Interviewer: Which surface of the target does this nanobody cover?

Designer: The target is a DUF2188 domain-containing protein, and the nanobody lies across a helix, neighboring strands and part of a loop, a surface that mixes charged and nonpolar side chains. The structures and binding effects discussed here are all computed rather than measured.

Interviewer: The target sequence is: MTNKRVVQQRDDGDWEVRKPGSDRASSVTPTQAEGIDRARDILANDGGGELQVRGKNGQIRAQDTIAPGNDPRSSKG

The starting nanobody is: EVQLVESGGGLVQAGGSLRLFCAASGFTFSDYNMAWLRQAPGKRREWVAMIMSSASKLFADSVKDRFTISRDNAKNTVSLQMNSLKPEDTAIYFCAAGKGEPEFDADDYKHWGQGTQVTVSS

Modelled complex:
Amino acid sequence: MTNKRVVQQRDDGDWEVRKPGSDRASSVTPTQAEGIDRARDILANDGGGELQVRGKNGQIRAQDTIAPGNDPRSSKG
Amino acid sequence: EVQLVESGGGLVQAGGSLRLFCAASGFTFSDYNMAWLRQAPGKRREWVAMIMSSASKLFADSVKDRFTISRDNAKNTVSLQMNSLKPEDTAIYFCAAGKGEPEFDADDYKHWGQGTQVTVSS
């Protein structure tokens, strides 16, 4: 059993982060990029798990395994 | 002038590991999503992995849990660590850059390197 969040587009064109089986989105964002970043934060804070990204037609395009508490996005160039 | 230069390709036995590097210049590197795509003989170029400008990482299902990606914004480089390599991973690997939303189709990228060959023998 794996903690999971799915990033997918809503009917209104916004993007949502949703835990499978939940009645409500964990977050709603204006762009896919923002949804991906929010999903990673949610998963990291929720003990880690699986990120799945779906395209506009609902097909799976990408995924990642998120470690607990880590945010690799903090690297600066 | 935008330049992307891949390196690190080579011949490796199945089960082995290889690390690819891409050096970038001519644009504000930290603003770009950086991706690796690959093209096997007779196949179209397919997306493999991305590290977004936010540092979020994304992977195609075929490489999940075997590949990882990192970026160094101080050196304008991105790397792809490939572990547990299979003969099916044999391809020319290309570094690509895009700004804004993540792109998962080869046709949506405007900046490309020349590619580096990875060959996985059984």
């Amino acid at each position: 059993m794996t903690n999971k969040r799915v990033v997918q587009q809503r009917d209104d064109g916004d993007w949502e982060v949703r835990k499978p089986g939940s009645d409500r989105a964990s977050s709603v964002t204006p762009t896919q990029a923002e949804g991906i970043d929010r999903a990673r934060d949610i998963l990291a804070n929720d003990g880690g798990g699986e990120l799945q990204v779906r395209g506009k037609n609902g097909q799976i395009r990408a995924q990642d395994t998120i470690a607990p508490g880590n945010d690799p996005r903090s690297s600066k160039g | 002038e935008v330049q992307l230069v891949e390196s690190g390709g080579g011949l490796v036995q199945a089960g082995g590991s290889l690390r690819l590097f891409c050096a970038a210049s001519g644009f504000t590197f930290s603003d770009y999503n950086m991706a690796w795509l690959r093209q096997a003989p007779g196949k179209r170029r397919e997306w493999v992995a991305m590290i977004m400008s936010s540092a979020s990482k994304l992977f195609a299902d075929s490489v999940k849990d075997r590949f990882t990606i990192s970026r160094d914004n101080a050196k304008n480089t991105v790397s792809l660590q490939m572990n547990s390599l299979k003969p099916e991973d044999t391809a020319i690997y290309f570094c690509a850059a895009g700004k804004g939303e993540p792109e998962f189709d080869a046709d949506d990228y405007k900046h490309w390197g020349q590619g580096t060959q990875v060959t996985v023998s059984s």

Numbering runs sequentially along each chain, not by an antibody scheme. Each variant is compared with the parent, the best design so far. What does F59L do in CDR2?

Designer: Binder F59 pairs its backbone with that of target Q63 and rests against target D64. With leucine, predicted binding is weaker, and no reliable pose emerges. Leucine could make the same backbone bond, so the ring itself probably matters.

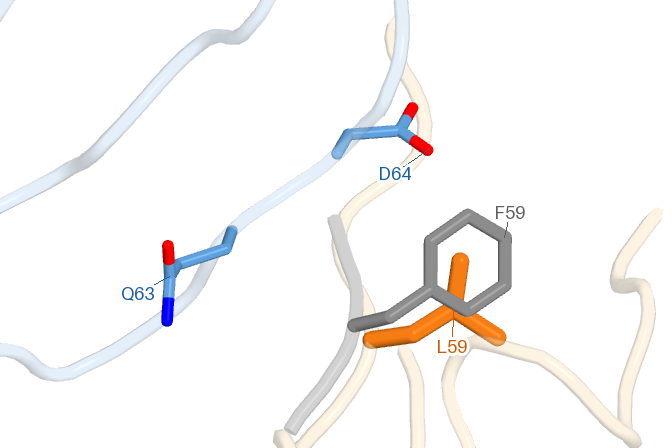
F59L beside target Q63 and D64, with the old side chain gray, the new one orange and target residues blue. Dashes in these pictures mark polar contacts in a single prediction; the text follows the consensus of the predictions, so the two can differ.

Interviewer: What about F104S in CDR3?

Designer: F104 lies against target R61 and A62, and its backbone hydrogen-bonds to that arginine. The swap is expected to reduce affinity. The nanobody's placement becomes uncertain, perhaps because serine is too small to cover this strand.

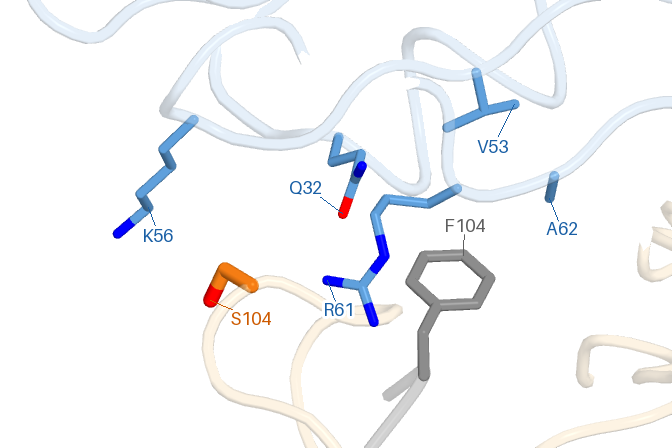
F104S laid onto the parent's pose, near target V53, R61 and A62.

Interviewer: And M52R in CDR2?

Designer: Methionine touches A33 and I36 on the target helix. This variant is far less likely to bind, by the model, and has no dependable pose. Burying a charge against that nonpolar patch is probably costly.

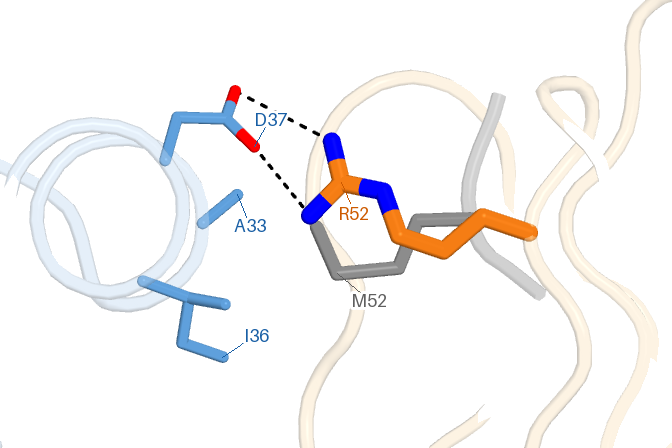
M52R beside target A33, I36 and D37.

Interviewer: Nearby, binder S54 hydrogen-bonds to target D37 and touches target R73. How does S54D fare?

Designer: It is predicted to bind much more weakly. No clear arrangement emerges, but aspartate would put a negative charge beside target D37, so repulsion is plausible.

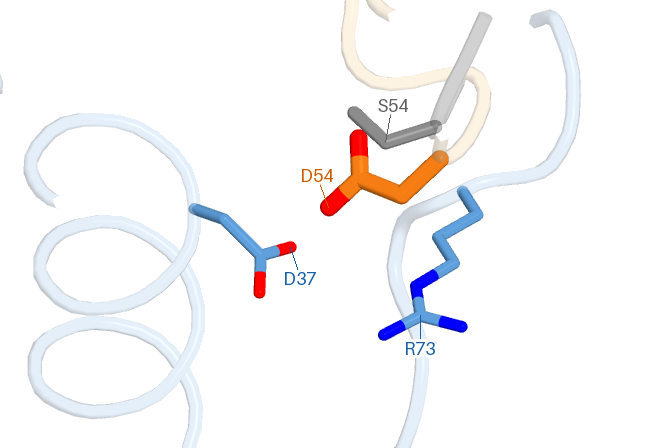
S54D with target D37 and R73.

Interviewer: What happens with L58N, also in CDR2?

Designer: Leucine spans target I36 on the helix and A62 on a strand. Asparagine is computed to be strongly unfavorable, leaving the pose unresolved. Its polar amide likely suits this hydrophobic spot poorly.

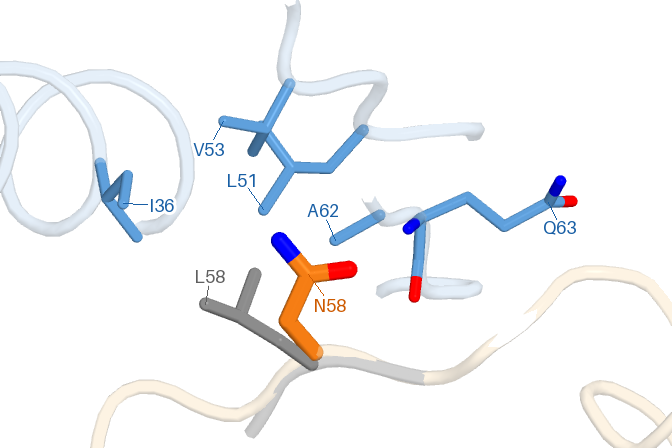
L58N laid onto the parent's pose, near target I36, L51, V53 and A62.

Interviewer: In CDR3, P102 sits against target A33. What does P102I do?

Designer: Predicted binding is weaker, with no trustworthy geometry. Proline restricts the backbone and may hold the loop in a shape that isoleucine cannot maintain.

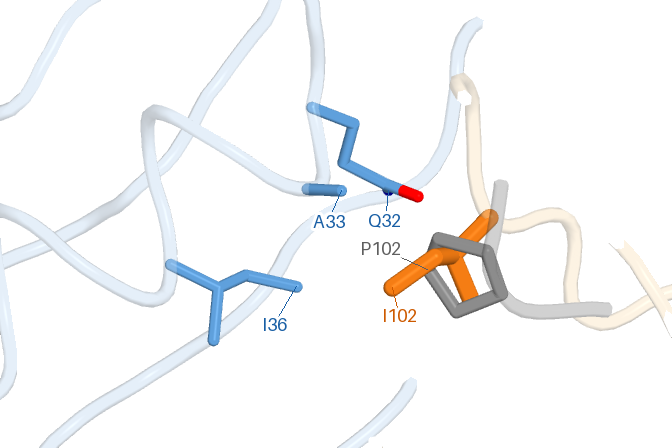
P102I beside target Q32, A33 and I36.

Interviewer: What about S56R together with P102A?

Designer: S56 in CDR2 hydrogen-bonds to target D37 and R40, while the proline meets target A33. The pair is expected to reduce affinity sharply, and the model cannot settle on a complex. Arginine might crowd the helix, or alanine might loosen the loop, but their effects cannot be separated.

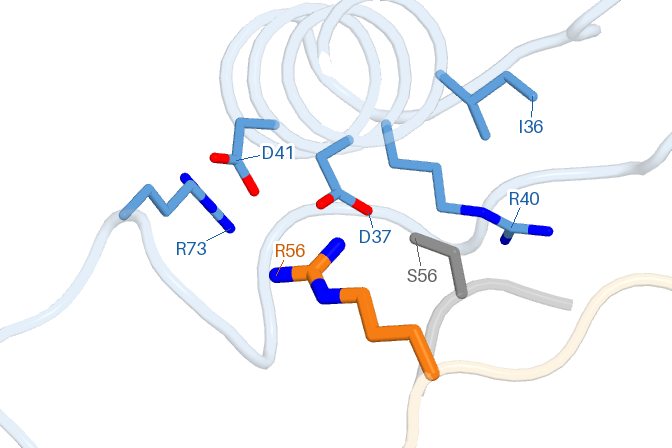
S56R among target D37, R40 and R73.

Interviewer: And S56I alone, at that same hydrogen-bonding serine?

Designer: It is predicted to bind more weakly. Its contacts are uncertain, but isoleucine has no hydroxyl to offer target D37 and R40, which may explain the loss.

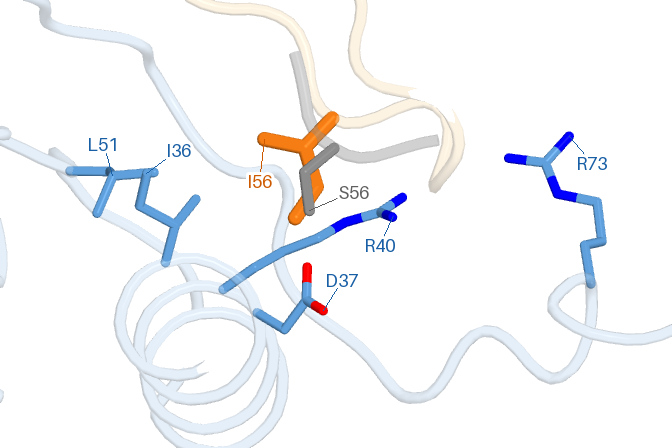
S56I near target I36, D37 and R40.

Interviewer: How does S54W combined with E101N turn out?

Designer: S54 contacts target D37 and R73. E101 in CDR3 touches target T31 and Q32 and hydrogen-bonds to the backbone of target Q32 and A33. Predicted binding is far weaker, without a convincing pose. Tryptophan may be too bulky, and asparagine may fall short of the helix backbone. Either or both could be responsible.

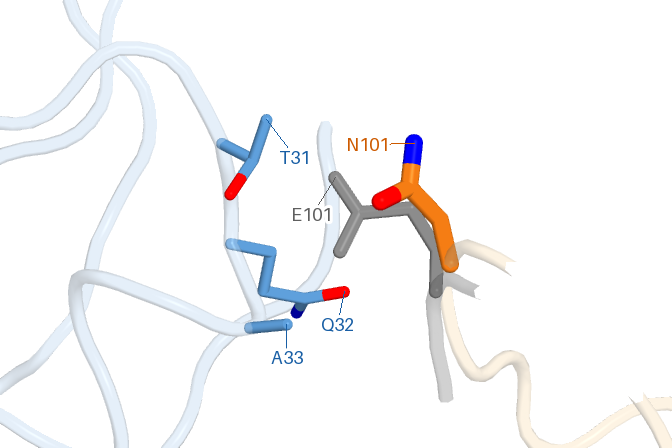
E101N laid onto the parent's pose, beside target T31, Q32 and A33.

Interviewer: What does S56Q do at the serine facing target D37 and R40?

Designer: It is computed to be strongly unfavorable, and the placement is unreliable. Glutamine can hydrogen-bond, so polarity alone seems insufficient. Taken with isoleucine, it suggests that this position needs a small side chain.

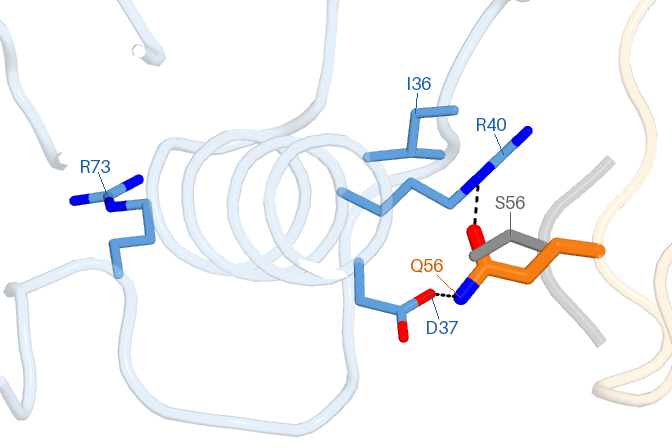
S56Q beside target D37, R40 and R73.

Interviewer: And L58V with D105Y?

Designer: L58 contacts target I36 and A62, and D105 in CDR3 forms a salt bridge with target R61. The variant is much less likely to bind, by the model, and its contacts cannot be assigned. Valine has less reach and tyrosine lacks the charge, though neither swap is tested alone.

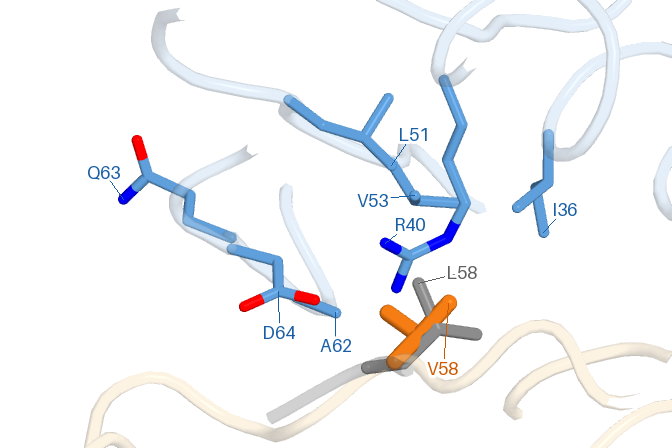
L58V among target I36, L51, V53 and A62.

Interviewer: What about F59S, where the binder runs alongside target Q63 and D64?

Designer: It is expected to reduce affinity, and no firm pose appears. Both a small polar residue and leucine fall short here, which points to a preference for the aromatic ring.

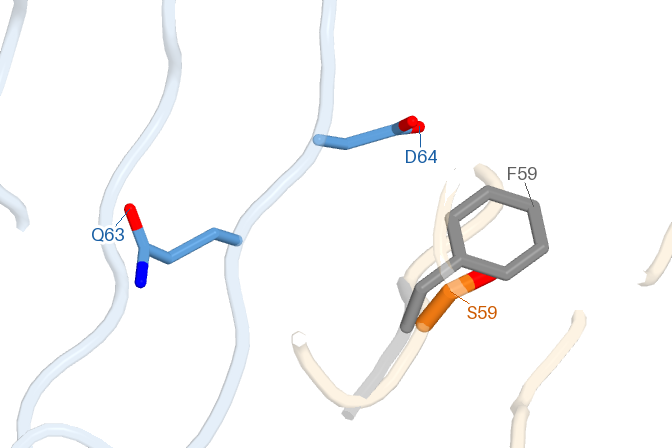
F59S beside target Q63 and D64.

Interviewer: In CDR2, K57 hydrogen-bonds through its backbone to target R40. What does K57H do?

Designer: Predicted binding is stronger, and this variant becomes the parent. Histidine keeps the backbone bond, adds hydrogen bonds to target R40 and D64, and touches target S75, bonding to its backbone. These contacts may help, as may removing a positive charge near the target's arginine.

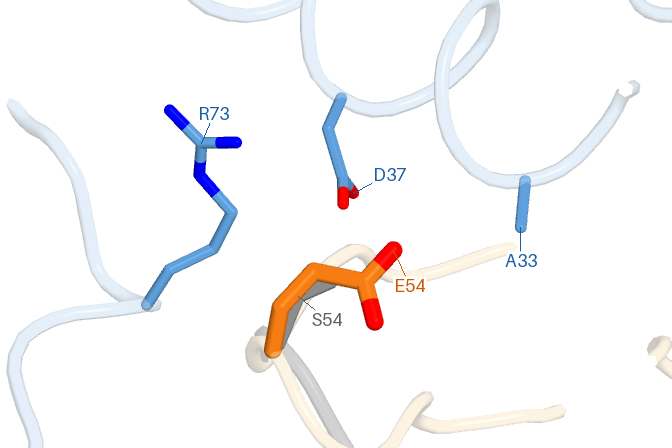
S54E laid onto the parent's pose, near target A33, D37 and R73.

Interviewer: Before that histidine goes in, the starting design also gives rise to S54E, at the serine contacting target D37 and R73. How does that compare with the start?

Designer: It is predicted to bind far more weakly and is not kept. The pose is undetermined, but as with aspartate, an acid probably repels target D37. K57H alone is carried forward.

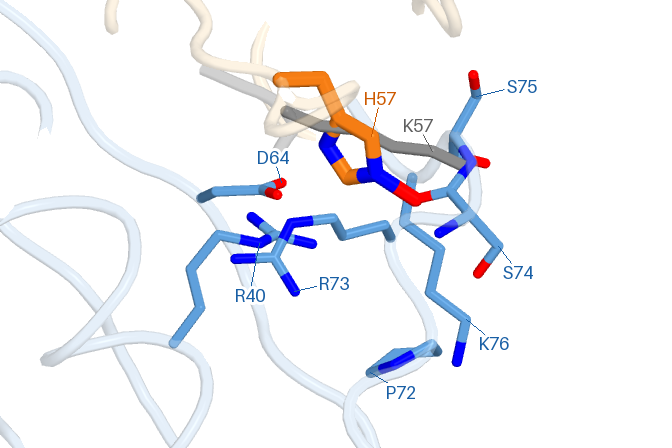
K57H with target R40, D64 and S75.

Interviewer: On that parent, what does F104Y do?

Designer: Here the phenylalanine rests on target V53, R61 and A62, with its backbone bonded to that arginine. The swap is expected to enhance affinity and is carried forward. Tyrosine keeps the target R61 contacts and both touches and hydrogen-bonds to target Q32, while binder E101 gains a bond to target T31. The hydroxyl likely adds a polar anchor while preserving the ring.

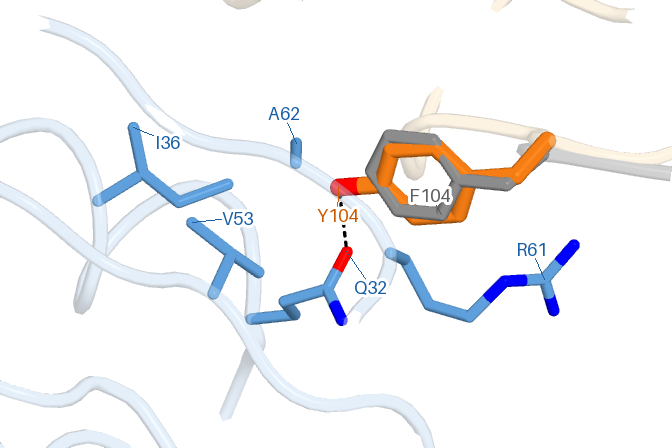
F104Y among target Q32, V53, R61 and A62.

Interviewer: How about M52L with D105E?

Designer: M52 covers target A33 and I36, and D105 pairs with target R61. Together the swaps are computed to be unfavorable. Glutamate keeps the salt bridge, but leucine touches only target I36. Binder E101 loses its bond to target T31, although binder P102 and Y104 gain contact with target Q32 and A62, respectively. Poorer helix coverage is a possible cause, but neither swap is isolated.

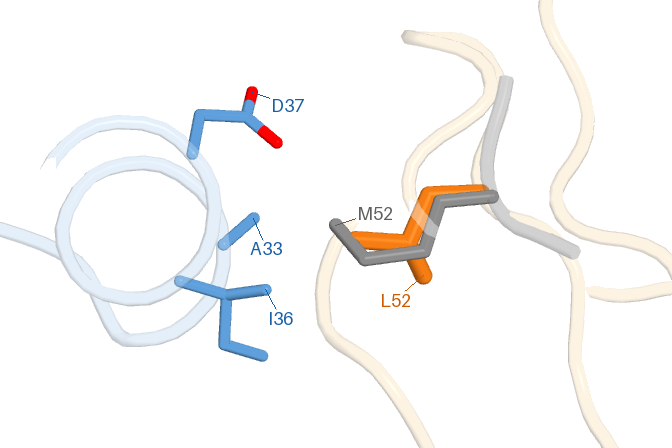
M52L beside target A33, I36 and D37.

Interviewer: And H57T with D107E?

Designer: In this parent, H57 bonds to target D64 and, through its backbone, to target R40. D107 in CDR3 has no lasting target contact. The variant is predicted to bind more tightly and becomes the parent. Threonine keeps both bonds and adds another to target R40, while E107 makes no consistent contact either. A compact hydroxyl may suit the site, but histidine also makes that extra bond in an earlier model, so the contacts do not settle which swap helps.

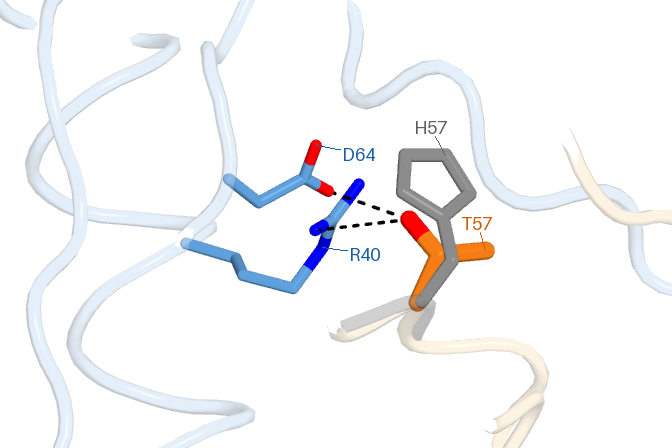
H57T with target R40 and D64.

Interviewer: Binder E101 now touches target T31 and bonds to the backbone of target Q32 and A33. What does E101Y do?

Designer: Predicted binding is much weaker, with no credible pose. Glutamate probably caps the exposed backbone NH groups at the start of the helix, a job poorly suited to a bulky neutral ring.

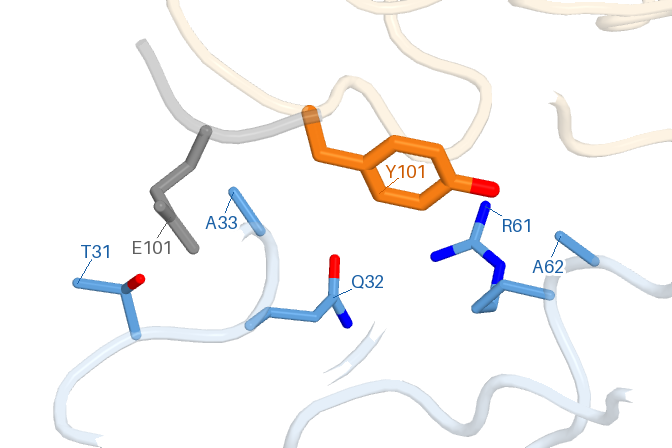
E101Y laid onto the parent's pose, near target T31, Q32 and A33.

Interviewer: What happens with Y104W?

Designer: Tyrosine lies against target Q32, R61 and A62, hydrogen-bonding to the first two. With tryptophan, the nanobody is predicted to bind more weakly. The larger ring keeps those contacts and also reaches target I36 and V53, but binder D65 loses its hydrogen bond to target T65. The extra bulk may shift the nanobody, though the local contacts do not explain the loss.

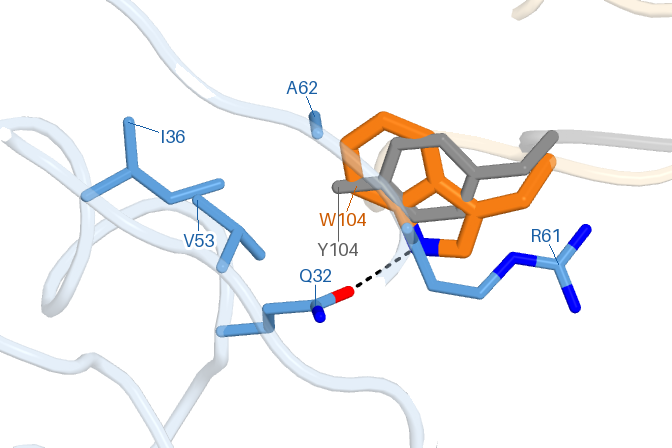
Y104W among target Q32, I36, V53, R61 and A62.

Interviewer: Which design is best overall?

Designer: The one carrying K57T, F104Y and D107E relative to the start, which it far surpasses in predicted binding. Its modelled interface is confident, and its sequence is: EVQLVESGGGLVQAGGSLRLFCAASGFTFSDYNMAWLRQAPGKRREWVAMIMSSASTLFADSVKDRFTISRDNAKNTVSLQMNSLKPEDTAIYFCAAGKGEPEYDAEDYKHWGQGTQVTVSS

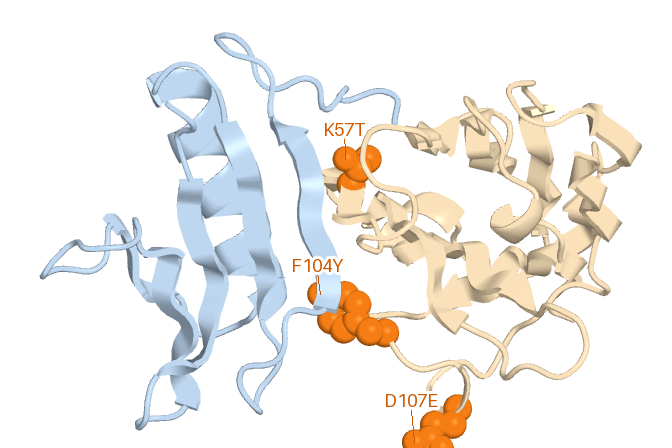
The final complex, with the target pale blue, the binder pale orange and side chains that differ from the start as orange spheres.

Interviewer: What does this target want from a binder?

Designer: In CDR2, the predictions favor hydrophobic M52 and L58 over the target's A33, I36 and A62 patch, and aromatic F59 along the strand. They prefer small serines at binder positions 54 and 56, facing target D37, and a neutral hydrogen-bonding residue at 57, between target R40 and D64. In CDR3, they favor E101 at the start of the target helix, proline at 102 and tyrosine at 104, with acidic D105 retained opposite target R61.

They disfavor acids at binder position 54, larger side chains at 56, charged or polar groups on the hydrophobic patch, and either removing or enlarging the ring at 104.